# Mutating a nanobody against TonB

The target is the energy transducer TonB from Rhodospirillaceae.

Target sequence: MIRSCARPPYPEGARHRGETGTVILNLKIDASGRLVDRAVVVSSGHARLDTAALNGLARCRFAPATRNGVPEPGWVKLRYVWTLD

Starting nanobody, numbered sequentially along the chain: QVQLQESGGGLVQAGGSLRLSCAASGNISSIYDMGWYRQAPGKERELVASIISRTVTDYADSVKGRFTISRDNAKNTVYLQMNSLKPEDTAVYYCAAIRIERNTFTLFSADSVNYWGQGTQVTVSS

Co-folded model of the target and the binder:
């Protein structure tokens, strides 16, 4: 569970080039809610955007997954949609 | 508002197949990720399959290789093809929609679901 995330800044190089896209990440969250592993599962098509999404996870707080109310480590997928206004 | 209506459930013998459909009001293809959850009596609702960003599919380990999620954007409909059914697949199956939000992270969990269908019963006899 994501408790909160500040929005990562749009990478300047990607904004300048008009790059947009959706990145899917797989995250491992331990029983205390700490992010212990991360990977790109589906690239946005642009490395700058993929890297920015991964780095943006530092701006997030997580809650652990639960099994019958008991916290446990687990993998979870997140989506980030990069769009230019 | 999005309304979701499941159909295609029923009684089937073990080893059989069913195809579930989820018809949605409005255009869901560019606005929502879609998924199927199920809930057996006395158990928590669990994710069965999801289709993320129109293209990425994910499945519960218990159904991999047997179930296939797909969508038909022209019909505004999401499908779950269920093959090689087992008695442990018996549950109420729910269609779910999670709104695509731009420039933010979205978690794929039941707590993030914006709209649920009413559910369709699948019963697999031994």
């Amino acid at each position: 569970m994501i408790r909160s995330c500040a929005r990562p800044p749009y990478p300047e190089g990607a904004r300048h080039r008009g790059e947009t896209g959706t990145v899917i990440l797989n995250l491992k969250i331990d029983a205390s809610g700490r992010l212990v592993d991360r990977a790109v599962v589906v690239s946005s098509g642009h490395a700058r955007l993929d890297t920015a999404a991964l780095n943006g996870l530092a701006r997030c707080r997580f809650a652990p997954a639960t099994r019958n109310g008991v916290p446990e480590p687990g993998w979870v997928k997140l989506r980030y949609v990069w769009t230019l206004d | 508002q999005v309304q979701l209506q499941e159909s295609g459930g029923g009684l089937v013998q073990a080893g059989g197949s069913l195809r579930l459909s989820c018809a949605a009001s409005g255009n869901i293809s560019s606005i929502y990720d879609m998924g199927w959850y199920r809930q057996a009596p006395g158990k928590e609702r669990e994710l069965v399959a999801s289709i993320i960003s129109r293209t990425v599919t994910d499945y519960a380990d218990s159904v991999k290789g047997r179930f296939t999620i797909s969508r038909d954007n022209a019909k505004n409909t999401v499908y779950l093809q269920m093959n090689s059914l087992k008695p442990e697949d018996t549950a109420v199956y729910y269609c779910a929609a999670i709104r695509i939000e731009r420039n933010t992270f979205t978690l794929f969990s039941a707590d993030s679901v914006n709209y649920w269908g009413q559910g369709t019963q699948v019963t697999v006899s031994s």

All structures and binding changes here are computed, with outcomes reflecting how a prediction rates each interface rather than any measurement.

## Mutant 1: F105V

F105V is predicted to bind less well than the starting nanobody, our first template. In the binder's CDR3, F105 nestles among target C5, A53, G56, L57, C60, L78 and Y80, a largely hydrophobic pocket between helix and strands. With valine, the complex cannot be modelled reliably. Its short side chain probably leaves too much of the pocket empty.

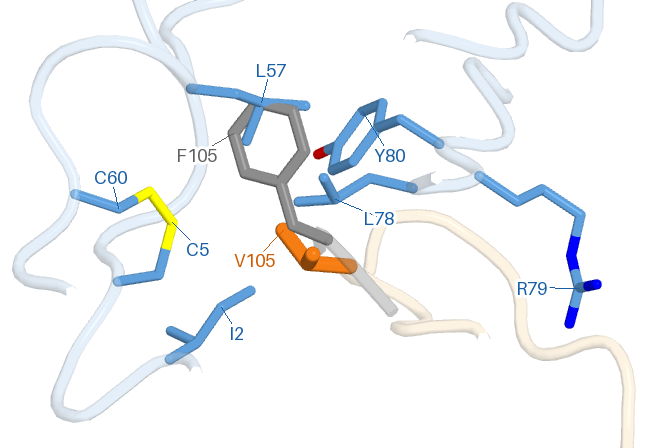
F105V beside target C5, L57, C60, L78 and Y80, with the old side chain gray, the new one orange and target residues blue. In every panel, a dashed line is a polar contact in that particular model; a bond that most other predictions lack is treated as absent in the text.

## Mutant 2: D33Q+R102W+N103I

Predicted engagement of the target falls sharply with D33Q+R102W+N103I. In the template, D33 in CDR1 forms a salt bridge with target R79. In CDR3, R102 pairs with target D85, and N103 hydrogen-bonds along target Y80, V81 and T83. The mutations remove both charges and a polar amide, and no dependable binding geometry emerges. Any of them could be responsible.

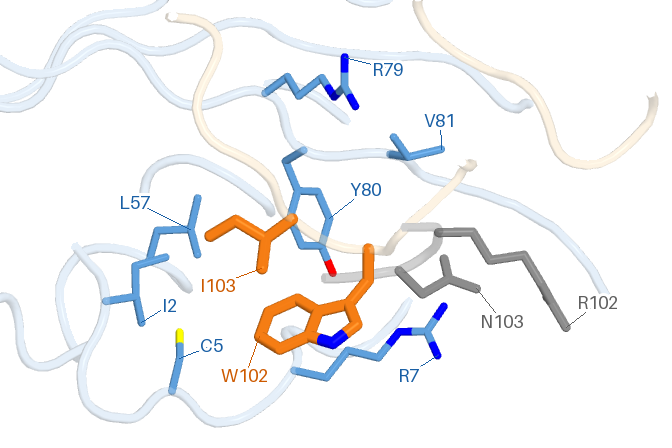
R102W+N103I, shown with target R7, R79, Y80 and V81.

## Mutant 3: N103G+T106Q

Carrying N103G+T106Q, the modelled complex appears more stable, and this becomes the template. G103 gives up asparagine's bonds to target Y80 and T83, keeps the backbone pairing with V81, and adds a backbone hydrogen bond to R7. Like threonine, Q106 bonds to target R79 through backbone and side chain. Glycine's flexibility may help CDR3 settle, but the two mutations' effects cannot be separated.

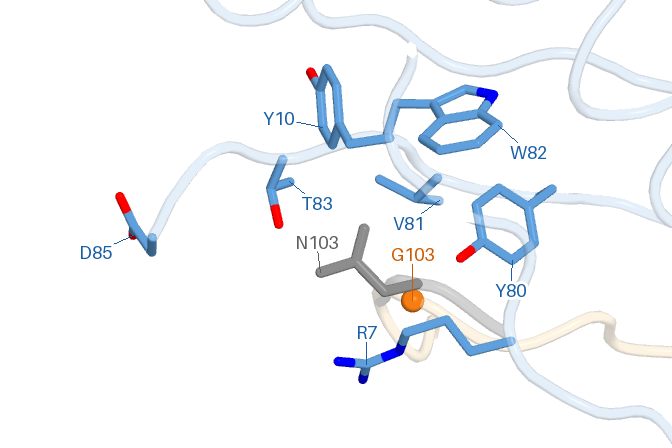
N103G near target R7, Y80, V81 and T83.

## Mutant 4: F105Y+L107S

Set against the template, F105Y+L107S is predicted to bind better, and both mutations carry forward. Y105 retains phenylalanine's pocket contacts and adds a hydrogen bond to the backbone of target A53, plausibly through its hydroxyl. L107 lay against target M1, I2, V76 and L78, whereas serine only grazes that area. The gain could come from either position.

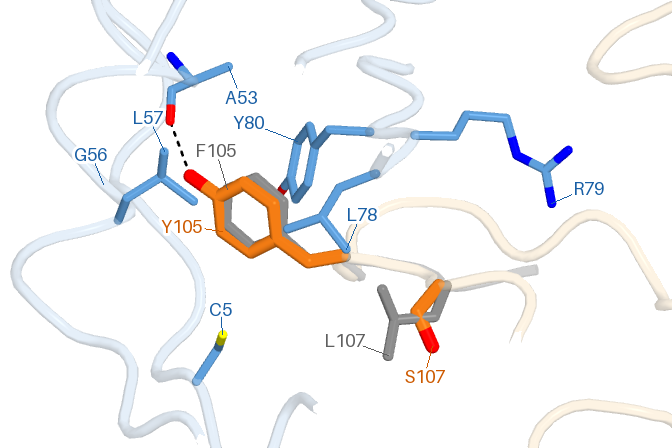
F105Y+L107S among target C5, A53, G56, L57, L78 and Y80.

## Mutant 5: D58N

The computed effect of D58N on binding is essentially nil, so the template stays. This CDR2 residue trades its salt bridge with target K77 for a hydrogen bond to the same lysine. A neutral polar partner seems sufficient here.

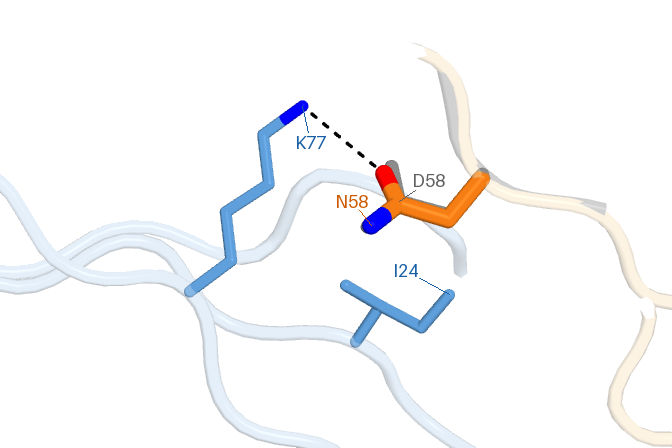
D58N near target I24 and K77, with the old binder overlaid on the new pose.

## Mutant 6: D33Y+G103E

D33Y+G103E shows greatly reduced predicted binding. Y33 loses the salt bridge to target R79, E103 loses glycine's backbone bonds to target R7 and V81, and neither finds a lasting contact. Binder Q106 also drops a hydrogen bond to R79. The disruption touches both CDR1 and CDR3, so neither mutation can be singled out.

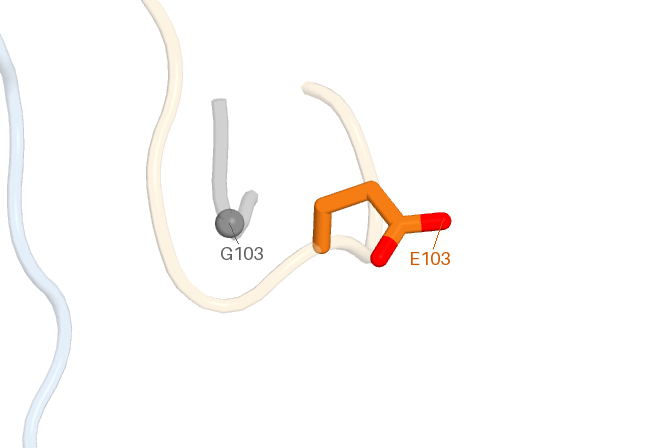
G103E, with the old binder overlaid on the new pose and no target residue close enough to draw.

## Mutant 7: I31R

I31R is a predicted improvement and joins the template. Neither isoleucine nor arginine at this CDR1 position makes sustained contact with the target. The only new contact is elsewhere, between binder S107 and target I2, so the contacts do not readily explain the gain.

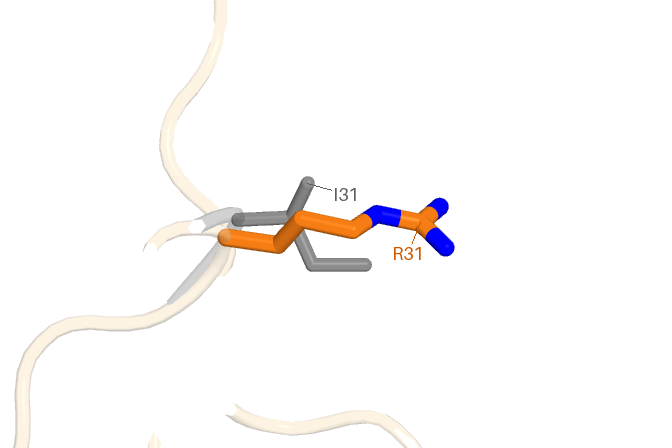
I31R, with no target residue close enough to draw.

## Mutant 8: S107L

With S107L, modelled engagement of the target weakens greatly. Serine rests against target I2, while the restored leucine also reaches M1, V76 and L78. Yet binder G103 loses its bond to target R7, binder S53 its bond to R79, and binder V56 its contact with I24. Leucine's bulk may shift the nanobody, costing more than the extra hydrophobic contact repays.

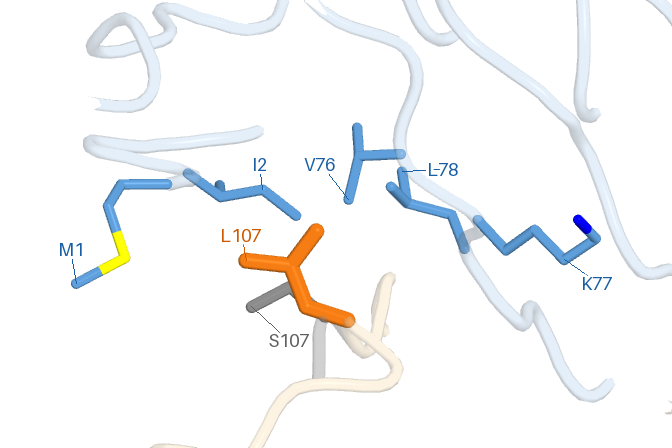
S107L beside target M1, I2, V76 and L78.

## Mutant 9: D58N+S107L

The complex carrying D58N+S107L appears far less stable in the prediction. Leucine again spreads from target I2 to M1 and L78, while N58 merely brushes target K77 where aspartate formed a salt bridge. D58N alone was neutral on an earlier template and S107L alone was very costly, making leucine the likelier cause.

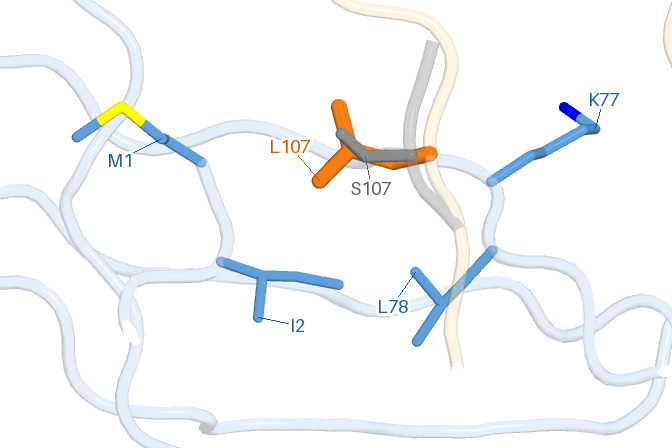
S107L near target M1, I2, K77 and L78.

## Mutant 10: R102P+Y105F+D111G

Compared with the template, R102P+Y105F+D111G is judged a weaker binder by the prediction. P102 keeps arginine's contacts with target V81 and T83, and G111 gives up only a glancing contact with target M1. F105 still fills the pocket but cannot bond to the backbone of target A53. That fits a useful role for the hydroxyl, without isolating it.

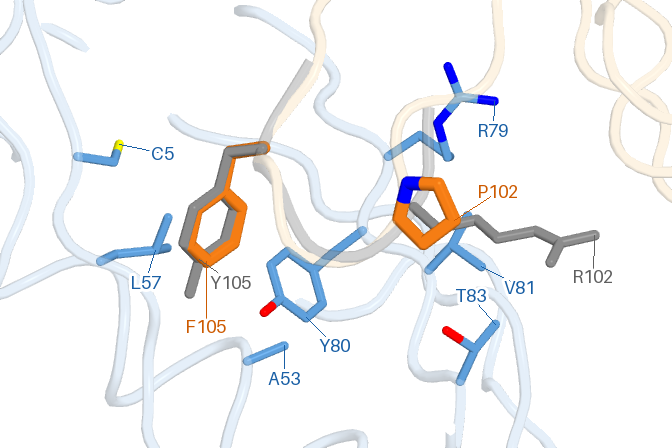
Y105F+R102P, shown with target C5, A53, L57, Y80, V81 and T83.

## Mutant 11: R102Q+G103S

R102Q+G103S has an unfavorable predicted effect on binding. Q102 touches target V81 and T83 as arginine did. S103 keeps the backbone pairing with V81 but now leans against target R7 without glycine's hydrogen bond. Binder I52 and V56 also lose contact with target K77, suggesting that changes in CDR3 can spread to CDR2.

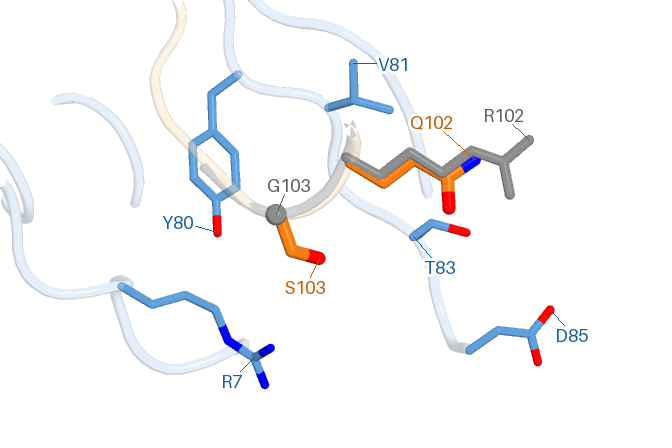
G103S+R102Q near target R7, Y80, V81 and T83.

## Mutant 12: I52L

I52L shows reduced binding in the model. In CDR2, isoleucine lies against target I24 and K77, whereas leucine contacts T22 instead. Binder V56 also loses I24 and K77, although binder Y59 gains a backbone bond to K77. The side chains are equal in size, so their different branching probably alters the fit on this template.

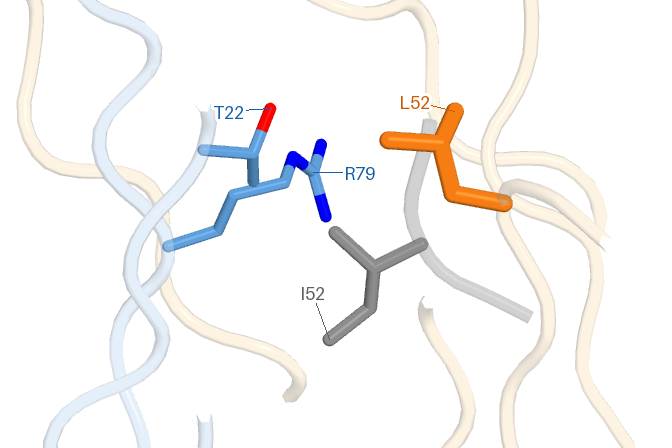
I52L near target T22 and R79, with the old binder overlaid on the new pose.

## Mutant 13: D58Q+I100W

D58Q+I100W is a large predicted step down from the template. Q58 forfeits the salt bridge and only skims target K77 and I24. In CDR3, W100 keeps isoleucine's contact with target R79 and extends to V81, but binder I52 and V56 lose their hold on K77. Either larger side chain might displace CDR2.

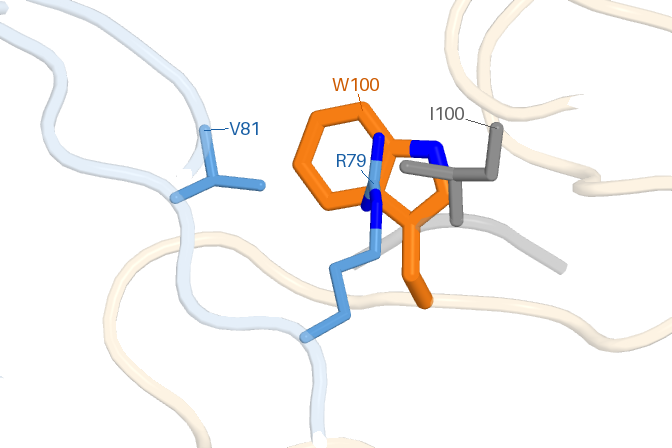
I100W beside target R79 and V81.

## Mutant 14: I52L+D58N+R102P

Predicted engagement strengthens with I52L+D58N+R102P, which becomes the template. L52 again leaves target I24 and K77 for T22, and N58 replaces the K77 salt bridge with a hydrogen bond while staying close against the lysine. P102 keeps target T83 but releases V81, which binder I100 now contacts. Binder V56 also reaches T22.

I52L alone was unfavorable, D58N was neutral, and R102P belonged to a weaker mutant. Their effects therefore seem to depend on context, perhaps with proline stiffening CDR3 in a shape that suits the shifted CDR2.

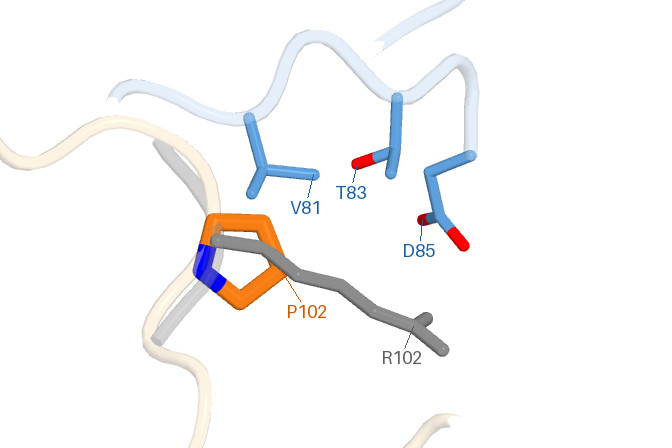
R102P near target V81, T83 and D85.

## Mutant 15: D33M+G103Q

With D33M+G103Q, the computed complex appears less stable. M33 still touches target R79 but cannot form aspartate's salt bridge. Q103 keeps glycine's pairing with target V81 and adds contacts with R7, Y10, Y80 and T83. These additions may fail to offset the lost charge pair, or glutamine may itself strain the loop.

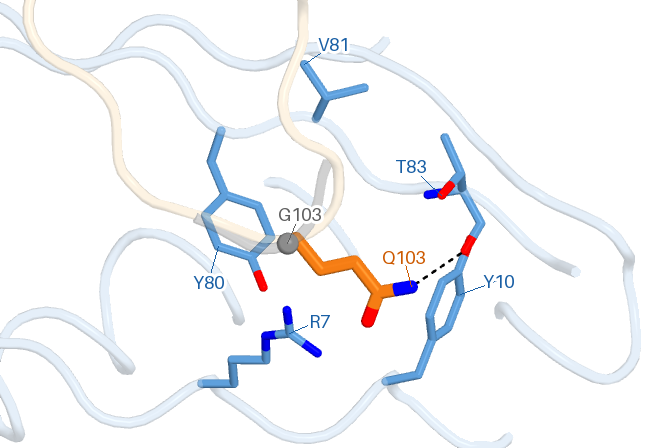
G103Q among target R7, Y10, Y80, V81 and T83.

## Mutant 16: G103R+T104Y+Y105W

G103R+T104Y+Y105W is predicted to bind about as well as the template, which is retained. R103 keeps the pairing with target V81 and adds hydrogen bonds to R7, P8 and Y80, but brings its positive charge near target R7 and R15. Y104 rests against R7, where threonine only skirted target R79 to V81. W105 occupies the pocket, losing target G56 and C60 and bonding to the backbone of A6 instead of A53. Gains and costs may cancel.

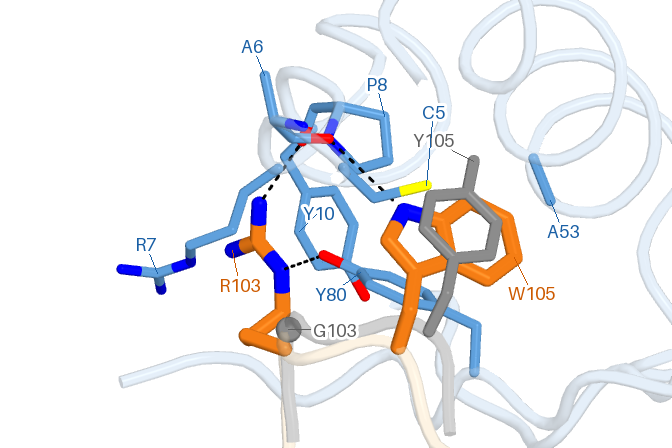
Y105W+G103R among target C5, A6, R7, P8, A53 and Y80.

## The resulting nanobody

The best design is mutant 14, which carries I31R+I52L+D58N+R102P+N103G+F105Y+T106Q+L107S. It is predicted to bind far better than the starting nanobody, with a confidently modelled interface.

Final sequence: QVQLQESGGGLVQAGGSLRLSCAASGNISSRYDMGWYRQAPGKERELVASILSRTVTNYADSVKGRFTISRDNAKNTVYLQMNSLKPEDTAVYYCAAIRIEPGTYQSFSADSVNYWGQGTQVTVSS

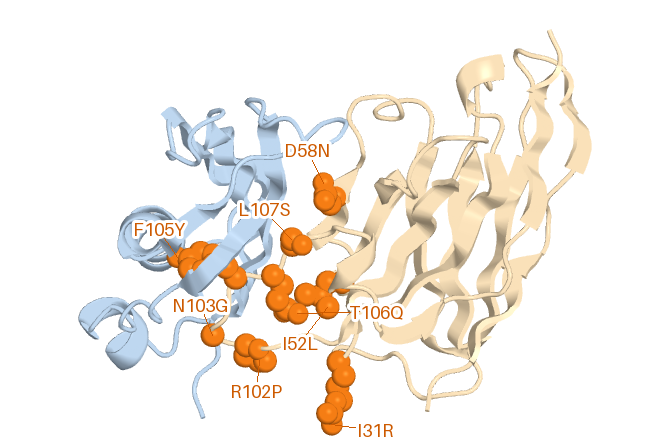
The whole final complex, with the target pale blue, the binder pale orange and side chains that differ from the start as orange spheres.

## What this target wants from a binder

The predictions favor a large aromatic residue at binder position 105, filling the pocket around target C5, A53, L57, L78 and Y80. Tyrosine also bonds to the A53 backbone, tryptophan is tolerated in one combination, and valine fares worse.

Along the target strand from K77 to V81, they favor backbone pairing from binder G103 and Q106, flanked by hydrophobic I100 and F108. Glycine is the best-supported choice at 103, though it is never tested alone and arginine is tolerated alongside other changes. Target R79 appears to want an acidic partner: every mutant replacing binder D33 fares worse, although each also changes 103. Target K77 accepts either aspartate or asparagine at binder 58.

The predictions also favor R31, for unclear reasons, and small, polar serine at 107, where leucine is best avoided despite its extra contacts. L52 is favored only in the company of N58 and P102, so those mutations are best carried together.